# Substitutions in a minibinder for a Paenibacillus DUF4375 domain-containing protein

Target sequence: MLTKIKEEELMYDNIAWICIMPFILKIQGKSMETKFDLYWKLNDGQRGLYMFYSYHNHTKSIFEFFWFAFYFMSEVRSWIGLKNGMSFFNEPEIINIYEELETLIESKYKSVDGTWLKASPSDIEKDKELFVSVNKLYIRYNTQVPHTIKEMNSYIRNHKEEFIEFE

Starting binder: EKLTFEELLELIEFFLSNFVGFNFDFGFFFNSDSSEESDKRIIDSFLEFLEFYYDRLRASGNLTYEQEEAYELMFDLIEAYLRR

Computed backbone of the complex, before any changes:
């Protein structure tokens, strides 16, 4: 399955989003089974884009950045998909951020027996040490993301047959 | 008669996308362990996030009457699901 684009869109700064957006929007509001079935029909590069944007679209605030990381780790257990996707694109700096955020969240919310405590977005308002740690990662994340997107764009432009079909 | 876990998530995503303009994507399970307790924990965690976000939007005056009604309907559906 490939995304149909106009020739001029290939050089847009958001070509990575353009390539994956139709798949994300197609399954929005659909069952978990439908989302799972679509995901596994995608190729490795498309899966990487899917995972990256599924999380990135929920990082418009520090609260979302924190809580959706907890949610992806503990509830839907898909955090590994982000790391696998960025490994495909050879993006070690964002993988390091993902791993540091995972270690931080596990240290606060994963009990010794492996069960998850409940996290709230308000936790970072109540715990100054947690806020400082999350905020440092959030600043690094926002600094890194534009570089990661540029690298994904470059990969797509060099491997067009994996992502796009011209109209 | 009662909403399934998946039907509830579909409605929440529909409401957020169409009435609030906030693109929420819940993702999907990589390592699914579907049980009623697990499903309720996920929905309860999501209710807490939505309440936090709604309270901040309302306090800042960034909600229309229609958006406020959509959030309140969504909370009622979630709470009914959690009570079962």
């Amino acid at each position: 399955m490939l995304t149909k684009i106009k020739e001029e869109e290939l050089m847009y700064d958001n070509i990575a989003w353009i390539c994956i957006m139709p798949f994300i929007l197609k399954i929005q509001g659909k069952s978990m089974e439908t989302k799972f079935d679509l995901y596994w029909k995608l190729n490795d590069g498309q899966r990487g884009l899917y995972m990256f944007y599924s999380y990135h679209n929920h990082t418009k605030s520090i609260f979302e950045f924190f809580w959706f990381a907890f949610y992806f780790m503990s509830e839907v257990r898909s955090w590994i998909g982000l790391k696998n996707g960025m490994s495909f694109f050879n993006e070690p700096e964002i993988i390091n951020i993902y791993e540091e955020l995972e270690t931080l969240i596990e240290s606060k919310y994963k009990s010794v027996d492996g069960t998850w405590l409940k996290a709230s977005p308000s936790d970072i308002e109540k715990d100054k040490e947690l806020f400082v740690s999350v905020n440092k990662l959030y600043i690094r994340y926002n600094t890194q993301v534009p570089h990661t997107i540029k690298e994904m764009n470059s990969y797509i432009r060099n491997h067009k047959e994996e992502f796009i079909e011209f109209e | 008669e009662k909403l399934t876990f998946e039907e509830l998530l579909e409605l929440i995503e529909f409401f957020l996308s169409n009435f609030v303009g906030f693109n929420f994507d819940f993702g999907f399970f990589f390592n699914s362990d579907s049980s009623e307790e697990s499903d309720k924990r996920i929905i309860d965690s999501f209710l807490e996030f939505l309440e936090f976000y709604y309270d901040r939007l309302r306090a800042s005056g960034n909600l229309t009457y229609e958006q406020e009604e959509a959030y309140e309907l969504m909370f009622d559906l979630i709470e009914a699901y959690l009570r079962r």

The site on this DUF4375 domain-containing protein is largely helical. The 84-residue binder's first helix lies along target residues 29–35, its phenylalanine-rich loop meets aromatic and aliphatic side chains, and its second helix reaches target Trp67, Tyr71 and residues 118–125. All structures and binding effects here are computed, with nothing measured experimentally.

Substitutions are always in the binder. Each design is made from and compared with the baseline, the best design so far.

## Design 1: Glu10Met and Phe28Ser

Glu10, in the first helix, contacts target Gly29, Lys30 and Ser31. Loop residue Phe28 rests against target Lys35, Phe36, Tyr39 and Tyr50. Should I prioritize this pair?

Prediction: Yes, binding rises greatly, and both substitutions enter the baseline.

Met10 packs along the same stretch, while Ser28 hydrogen-bonds to the backbone of target Val76. A smaller residue may let the loop resettle, but neither change can be credited alone.

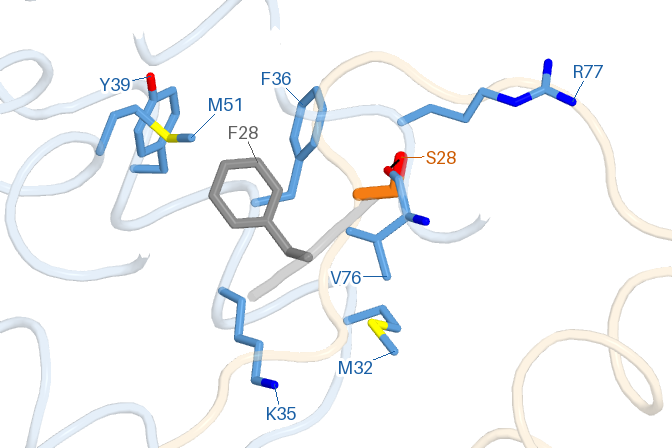
Phe28Ser near target Phe36, Tyr39 and Val76, with the old side chain gray, the new one orange and target residues blue. Here and below, any dashes link polar atoms that lie close in one sampled model; some don't hold up in repeat predictions, and the text doesn't count them.

## Design 2: Phe14Leu and Phe22Ala

Phe14, in the first helix, grazes target Gly29. Loop residue Phe22 lies against target His58 and Phe68. Does this variant lose affinity?

Prediction: Yes, a great deal.

No reliable binding position emerges. Losing the Phe22 ring plausibly leaves a gap, though Leu14 could also contribute.

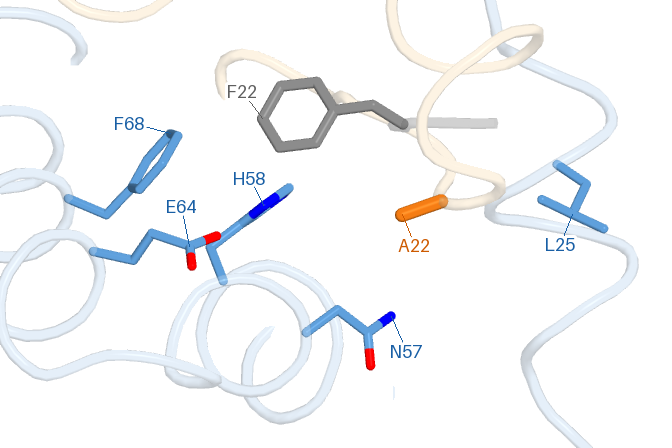
Phe22Ala laid onto the baseline pose, near target His58 and Phe68.

## Design 3: Phe24Leu

Loop residue Phe24 nestles among target His58, Phe68, Tyr71 and Phe72, with a backbone hydrogen bond to target Gln28. What does leucine do to affinity?

Prediction: It lowers it sharply.

The complex cannot be modelled with confidence. Leucine is hydrophobic too, so this aromatic cluster probably needs a broad, flat ring.

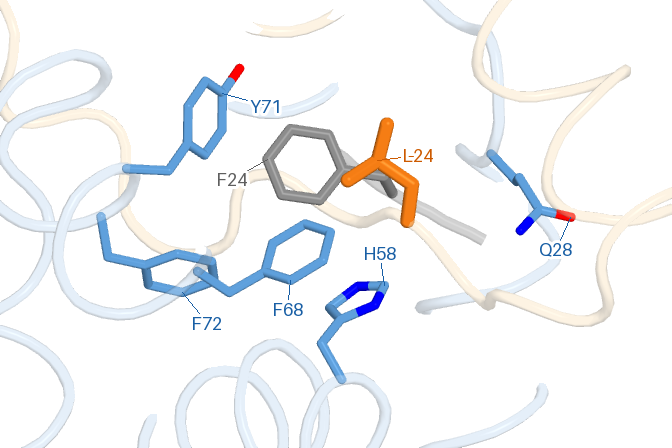
Phe24Leu near target His58, Phe68, Tyr71 and Phe72.

## Design 4: Glu13Gln and Phe30Met

Glu13, in the first helix, forms a salt bridge with target Lys35 and hydrogen-bonds to target Gly29's backbone. Loop residue Phe30 contacts target Ser78, Ile80 and Gly81. Is this pair worth prioritizing?

Prediction: No, binding falls steeply.

The binder's placement becomes uncertain. Losing the charge, the ring or both could be responsible.

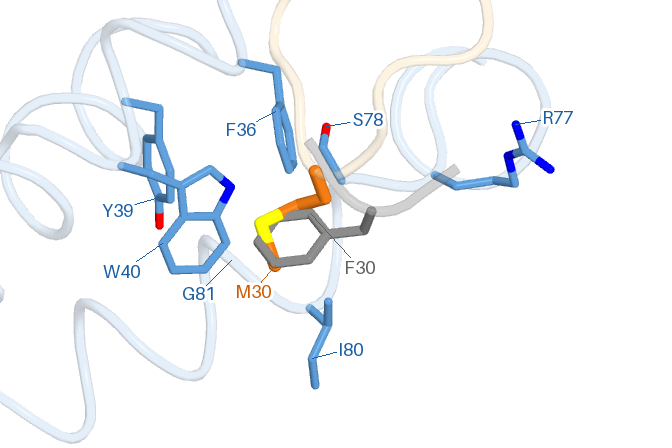
Phe30Met near target Ser78, Ile80 and Gly81.

## Design 5: Phe26Leu

Loop residue Phe26 leans on target Tyr71. Does leucine here cost affinity?

Prediction: Yes, the loss is large.

Leu26 only brushes target Tyr71 and Val76, and binder Ser17 and Asn23 lose their packing on target Gln28. Ring-to-ring contact may steady the whole loop.

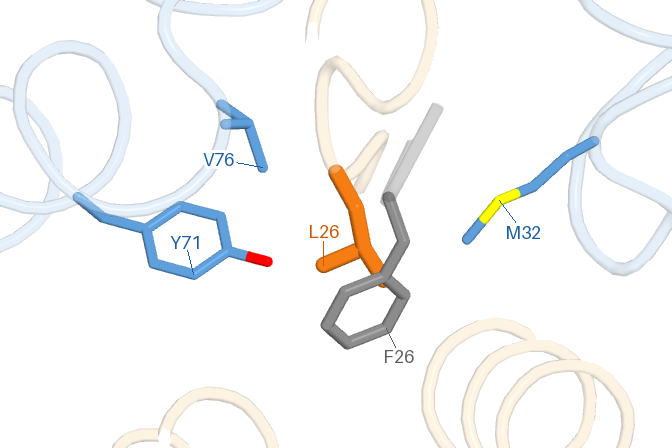
Phe26Leu near target Met32, Tyr71 and Val76.

## Design 6: Met10Gln

Met10 runs along target Gly29, Lys30 and Ser31. How does glutamine affect affinity?

Prediction: It lowers it.

Gln10 keeps the first two contacts but loses target Ser31. The side chains are similar in length, so a nonpolar one probably suits this surface better.

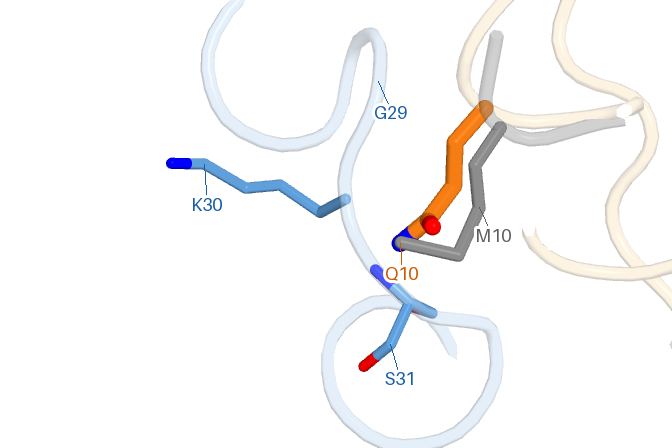
Met10Gln beside target Gly29, Lys30 and Ser31.

## Design 7: Ser28Glu

In the loop, Ser28 hydrogen-bonds to target Val76's backbone. Should I prioritize glutamate here?

Prediction: No, binding drops greatly.

No dependable pose is found. Glutamate is longer and charged, and likely fits poorly where a small hydroxyl meets the backbone.

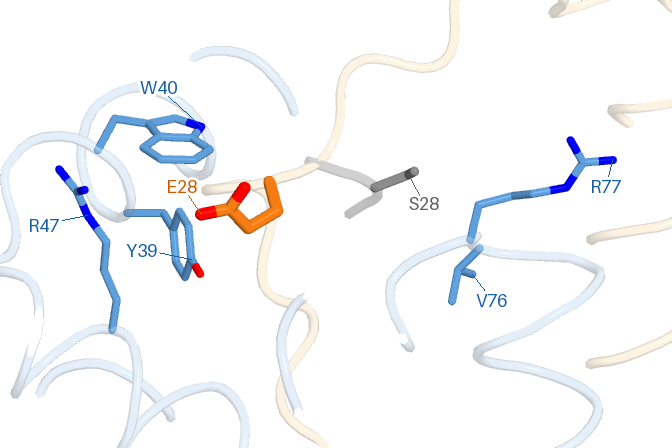
Ser28Glu laid onto the baseline pose, near target Tyr39, Val76 and Arg77.

## Design 8: Glu6Gln

Glu6, in the first helix, touches target Ser31 and Met32 and hydrogen-bonds to the latter's backbone. Does the variant lose affinity?

Prediction: Yes, substantially.

Gln6 retains both interactions with target Met32 but loses target Ser31. The charge may matter, though these modest contact changes do not explain so large an effect.

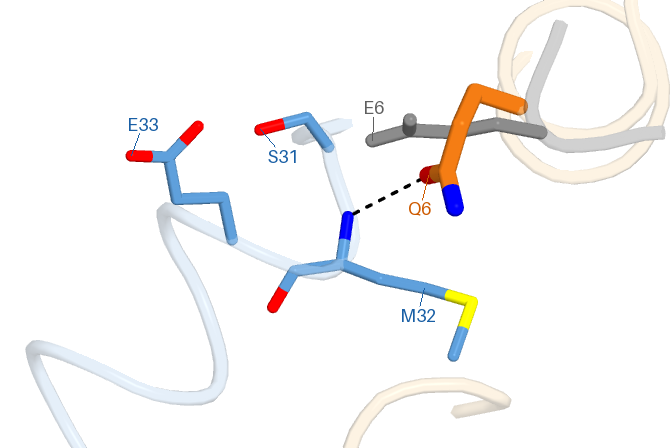
Glu6Gln beside target Ser31, Met32 and Glu33.

## Design 9: Asn31Ser and Ser45Ile

Loop residue Asn31 contacts target Arg77. Ser45, in the second helix, sits against target Tyr71 and hydrogen-bonds to target Glu75. What does this pair do to affinity?

Prediction: It lowers it greatly.

The modelled arrangement is unreliable. Isoleucine adds bulk and lacks a hydroxyl, which may disrupt a close fit, but Ser31 could share the blame.

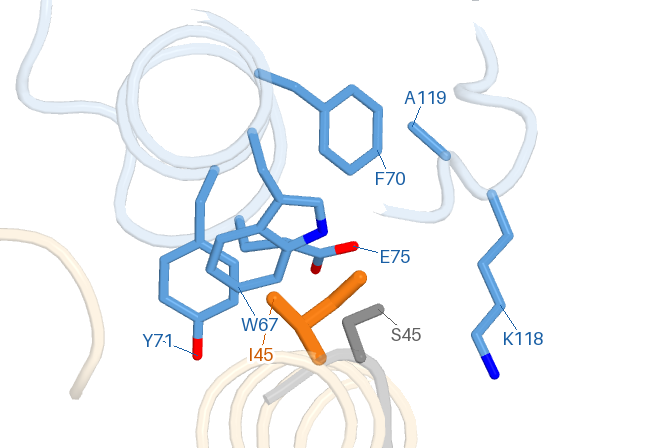
Ser45Ile laid onto the baseline pose, near target Tyr71 and Glu75.

## Design 10: Glu48Asp

Glu48, in the second helix, forms a salt bridge with target Lys118 and a hydrogen bond with target Ser120. Does aspartate deserve priority?

Prediction: No, binding falls sharply.

Asp48 keeps the salt bridge but loses target Ser120, while binder Arg41 loses target Trp116. The shorter side chain may shift how the helix sits.

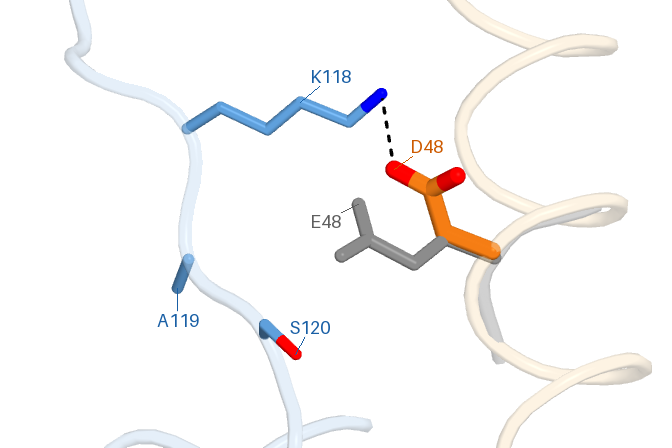
Glu48Asp near target Lys118, Ala119 and Ser120.

## Design 11: Asp25Ser

Loop residue Asp25 touches target Ile27, forms a salt bridge with target Lys35 and hydrogen-bonds to target Tyr50. Does serine lose affinity?

Prediction: No, it gains a great deal, and Ser25 joins the baseline.

Ser25 simply hydrogen-bonds to target Lys35. Contacts alone do not explain the gain. Perhaps stripping water from a carboxylate costs more than it returns, with binder Glu13 already pairing with that lysine.

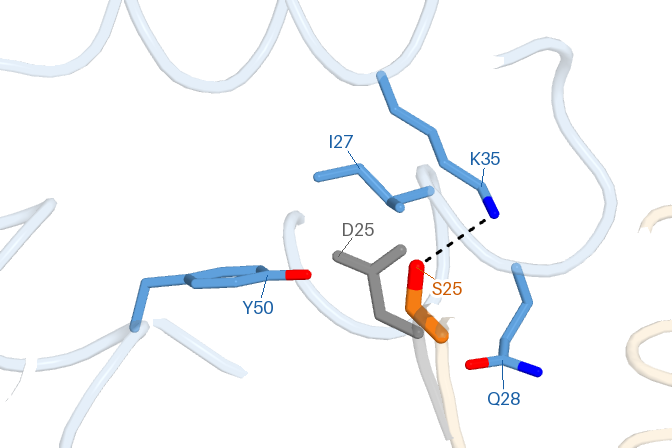
Asp25Ser near target Ile27, Lys35 and Tyr50.

## Design 12: Phe30Gln

Phe30 now reaches from the loop to target Tyr39, Trp40, Met51, Ser78, Ile80 and Gly81. What does glutamine do to affinity?

Prediction: It lowers it.

Gln30 makes only glancing contact with target Phe36, and binder Ser28 and Phe29 also lose contacts. A polar amide seems a poor filling for this largely hydrophobic pocket.

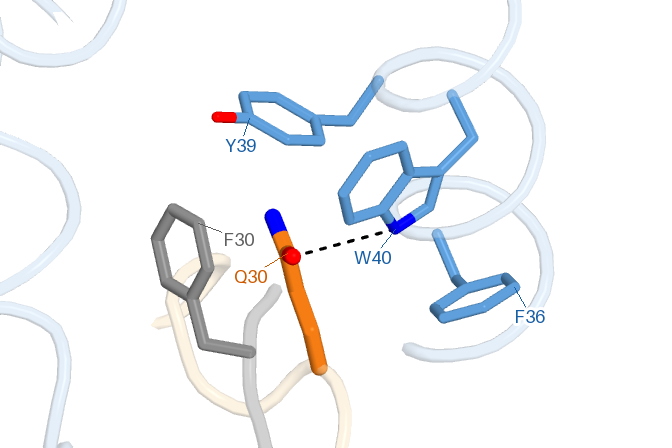
Phe30Gln, with the old binder laid onto the new pose, near target Phe36, Tyr39 and Trp40.

## Design 13: Phe52Trp

Phe52, in the second helix, rests on target Phe63, Pro121 and Ser122. Should I prioritize tryptophan?

Prediction: Yes, binding rises, and Trp52 enters the baseline.

Trp52 keeps the same partners, and its larger ring probably covers them more fully. Binder Glu48 loses target Ser120, so that contact is apparently dispensable.

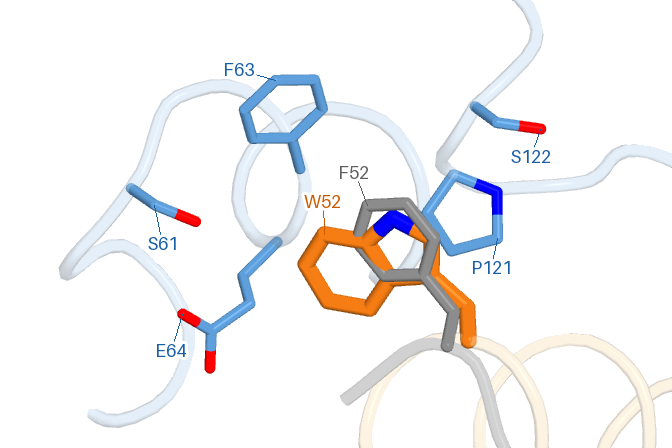
Phe52Trp near target Phe63, Pro121 and Ser122.

## Design 14: Phe26Leu

With Ser25 and Trp52 in place, Phe26 still leans on target Tyr71. Does leucine lose affinity in this setting?

Prediction: Yes, again by a wide margin.

Leu26 merely skims target Lys35 and Tyr71, and binder Glu13 and Phe24 lose backbone hydrogen bonds to target Gln28. This supports the idea that the ring helps position its neighbours.

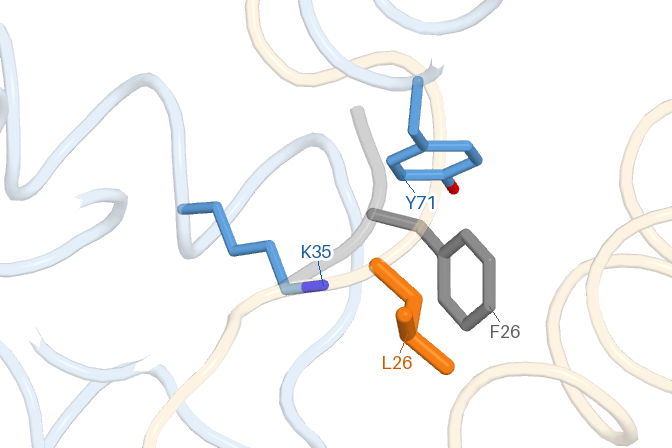
Phe26Leu near target Lys35 and Tyr71.

## Design 15: Glu13Asp

Glu13 hydrogen-bonds with target Gln28 and Gly29 and pairs with target Lys35. What does aspartate do to affinity?

Prediction: It lowers it drastically.

No trustworthy pose results. The charge is unchanged, so reach probably matters. Since the Gln13 design also fared poorly, both length and charge may be needed, although that design carried a second substitution.

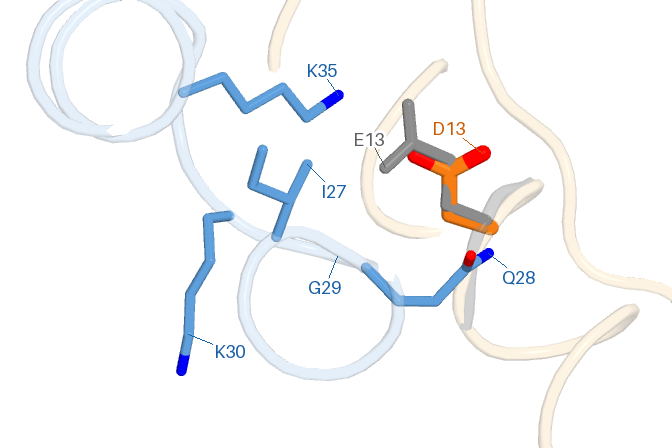
Glu13Asp laid onto the baseline pose, near target Gln28, Gly29 and Lys35.

## Design 16: Phe29Val

Loop residue Phe29 now contacts target Lys35, Phe36, Tyr39 and Tyr50, the original partners of binder Phe28. Its backbone hydrogen-bonds to target Trp40. Should I prioritize valine?

Prediction: No, binding falls.

Val29 retains only target Tyr39, and binder Phe30 loses target Trp40. Valine is probably too small to span this aromatic patch.

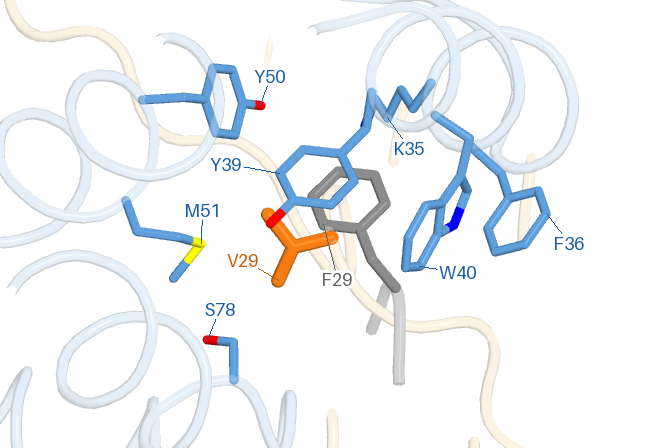
Phe29Val near target Lys35, Phe36, Tyr39 and Tyr50.

## The final binder and what the target favors

Design 13 is the best overall, carrying Glu10Met, Asp25Ser, Phe28Ser and Phe52Trp. It is predicted to bind far better than the starting binder, with a confidently modelled interface.

Final binder: EKLTFEELLMLIEFFLSNFVGFNFSFGSFFNSDSSEESDKRIIDSFLEFLEWYYDRLRASGNLTYEQEEAYELMFDLIEAYLRR

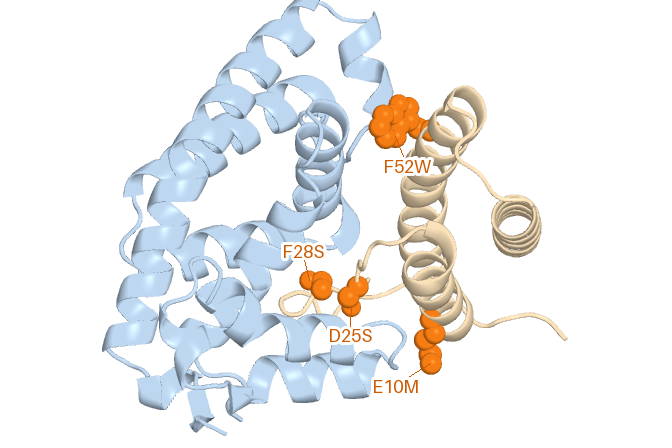
The whole final complex, with the target pale blue, the binder pale orange and the side chains that differ from the start as orange spheres.

The predictions favor an aromatic binder loop, with phenylalanine at 24, 26, 29 and 30 against the target's ring-rich surface. Phe22 may belong with them, though it is never changed alone. Within that loop, small, neutral serine is favored at 25 and apparently at 28.

On the binder's helices, they favor methionine at 10 along target residues 29–31 and tryptophan at 52 over target Phe63 and Pro121. Glutamate is preferred at 6, 13 and 48, the last two pairing with target Lys35 and Lys118.

The predictions argue against replacing the loop's contacting rings with aliphatic or polar side chains, placing acids at 25 or 28, putting glutamine at 6 or 10, and shortening Glu13 or Glu48 to aspartate.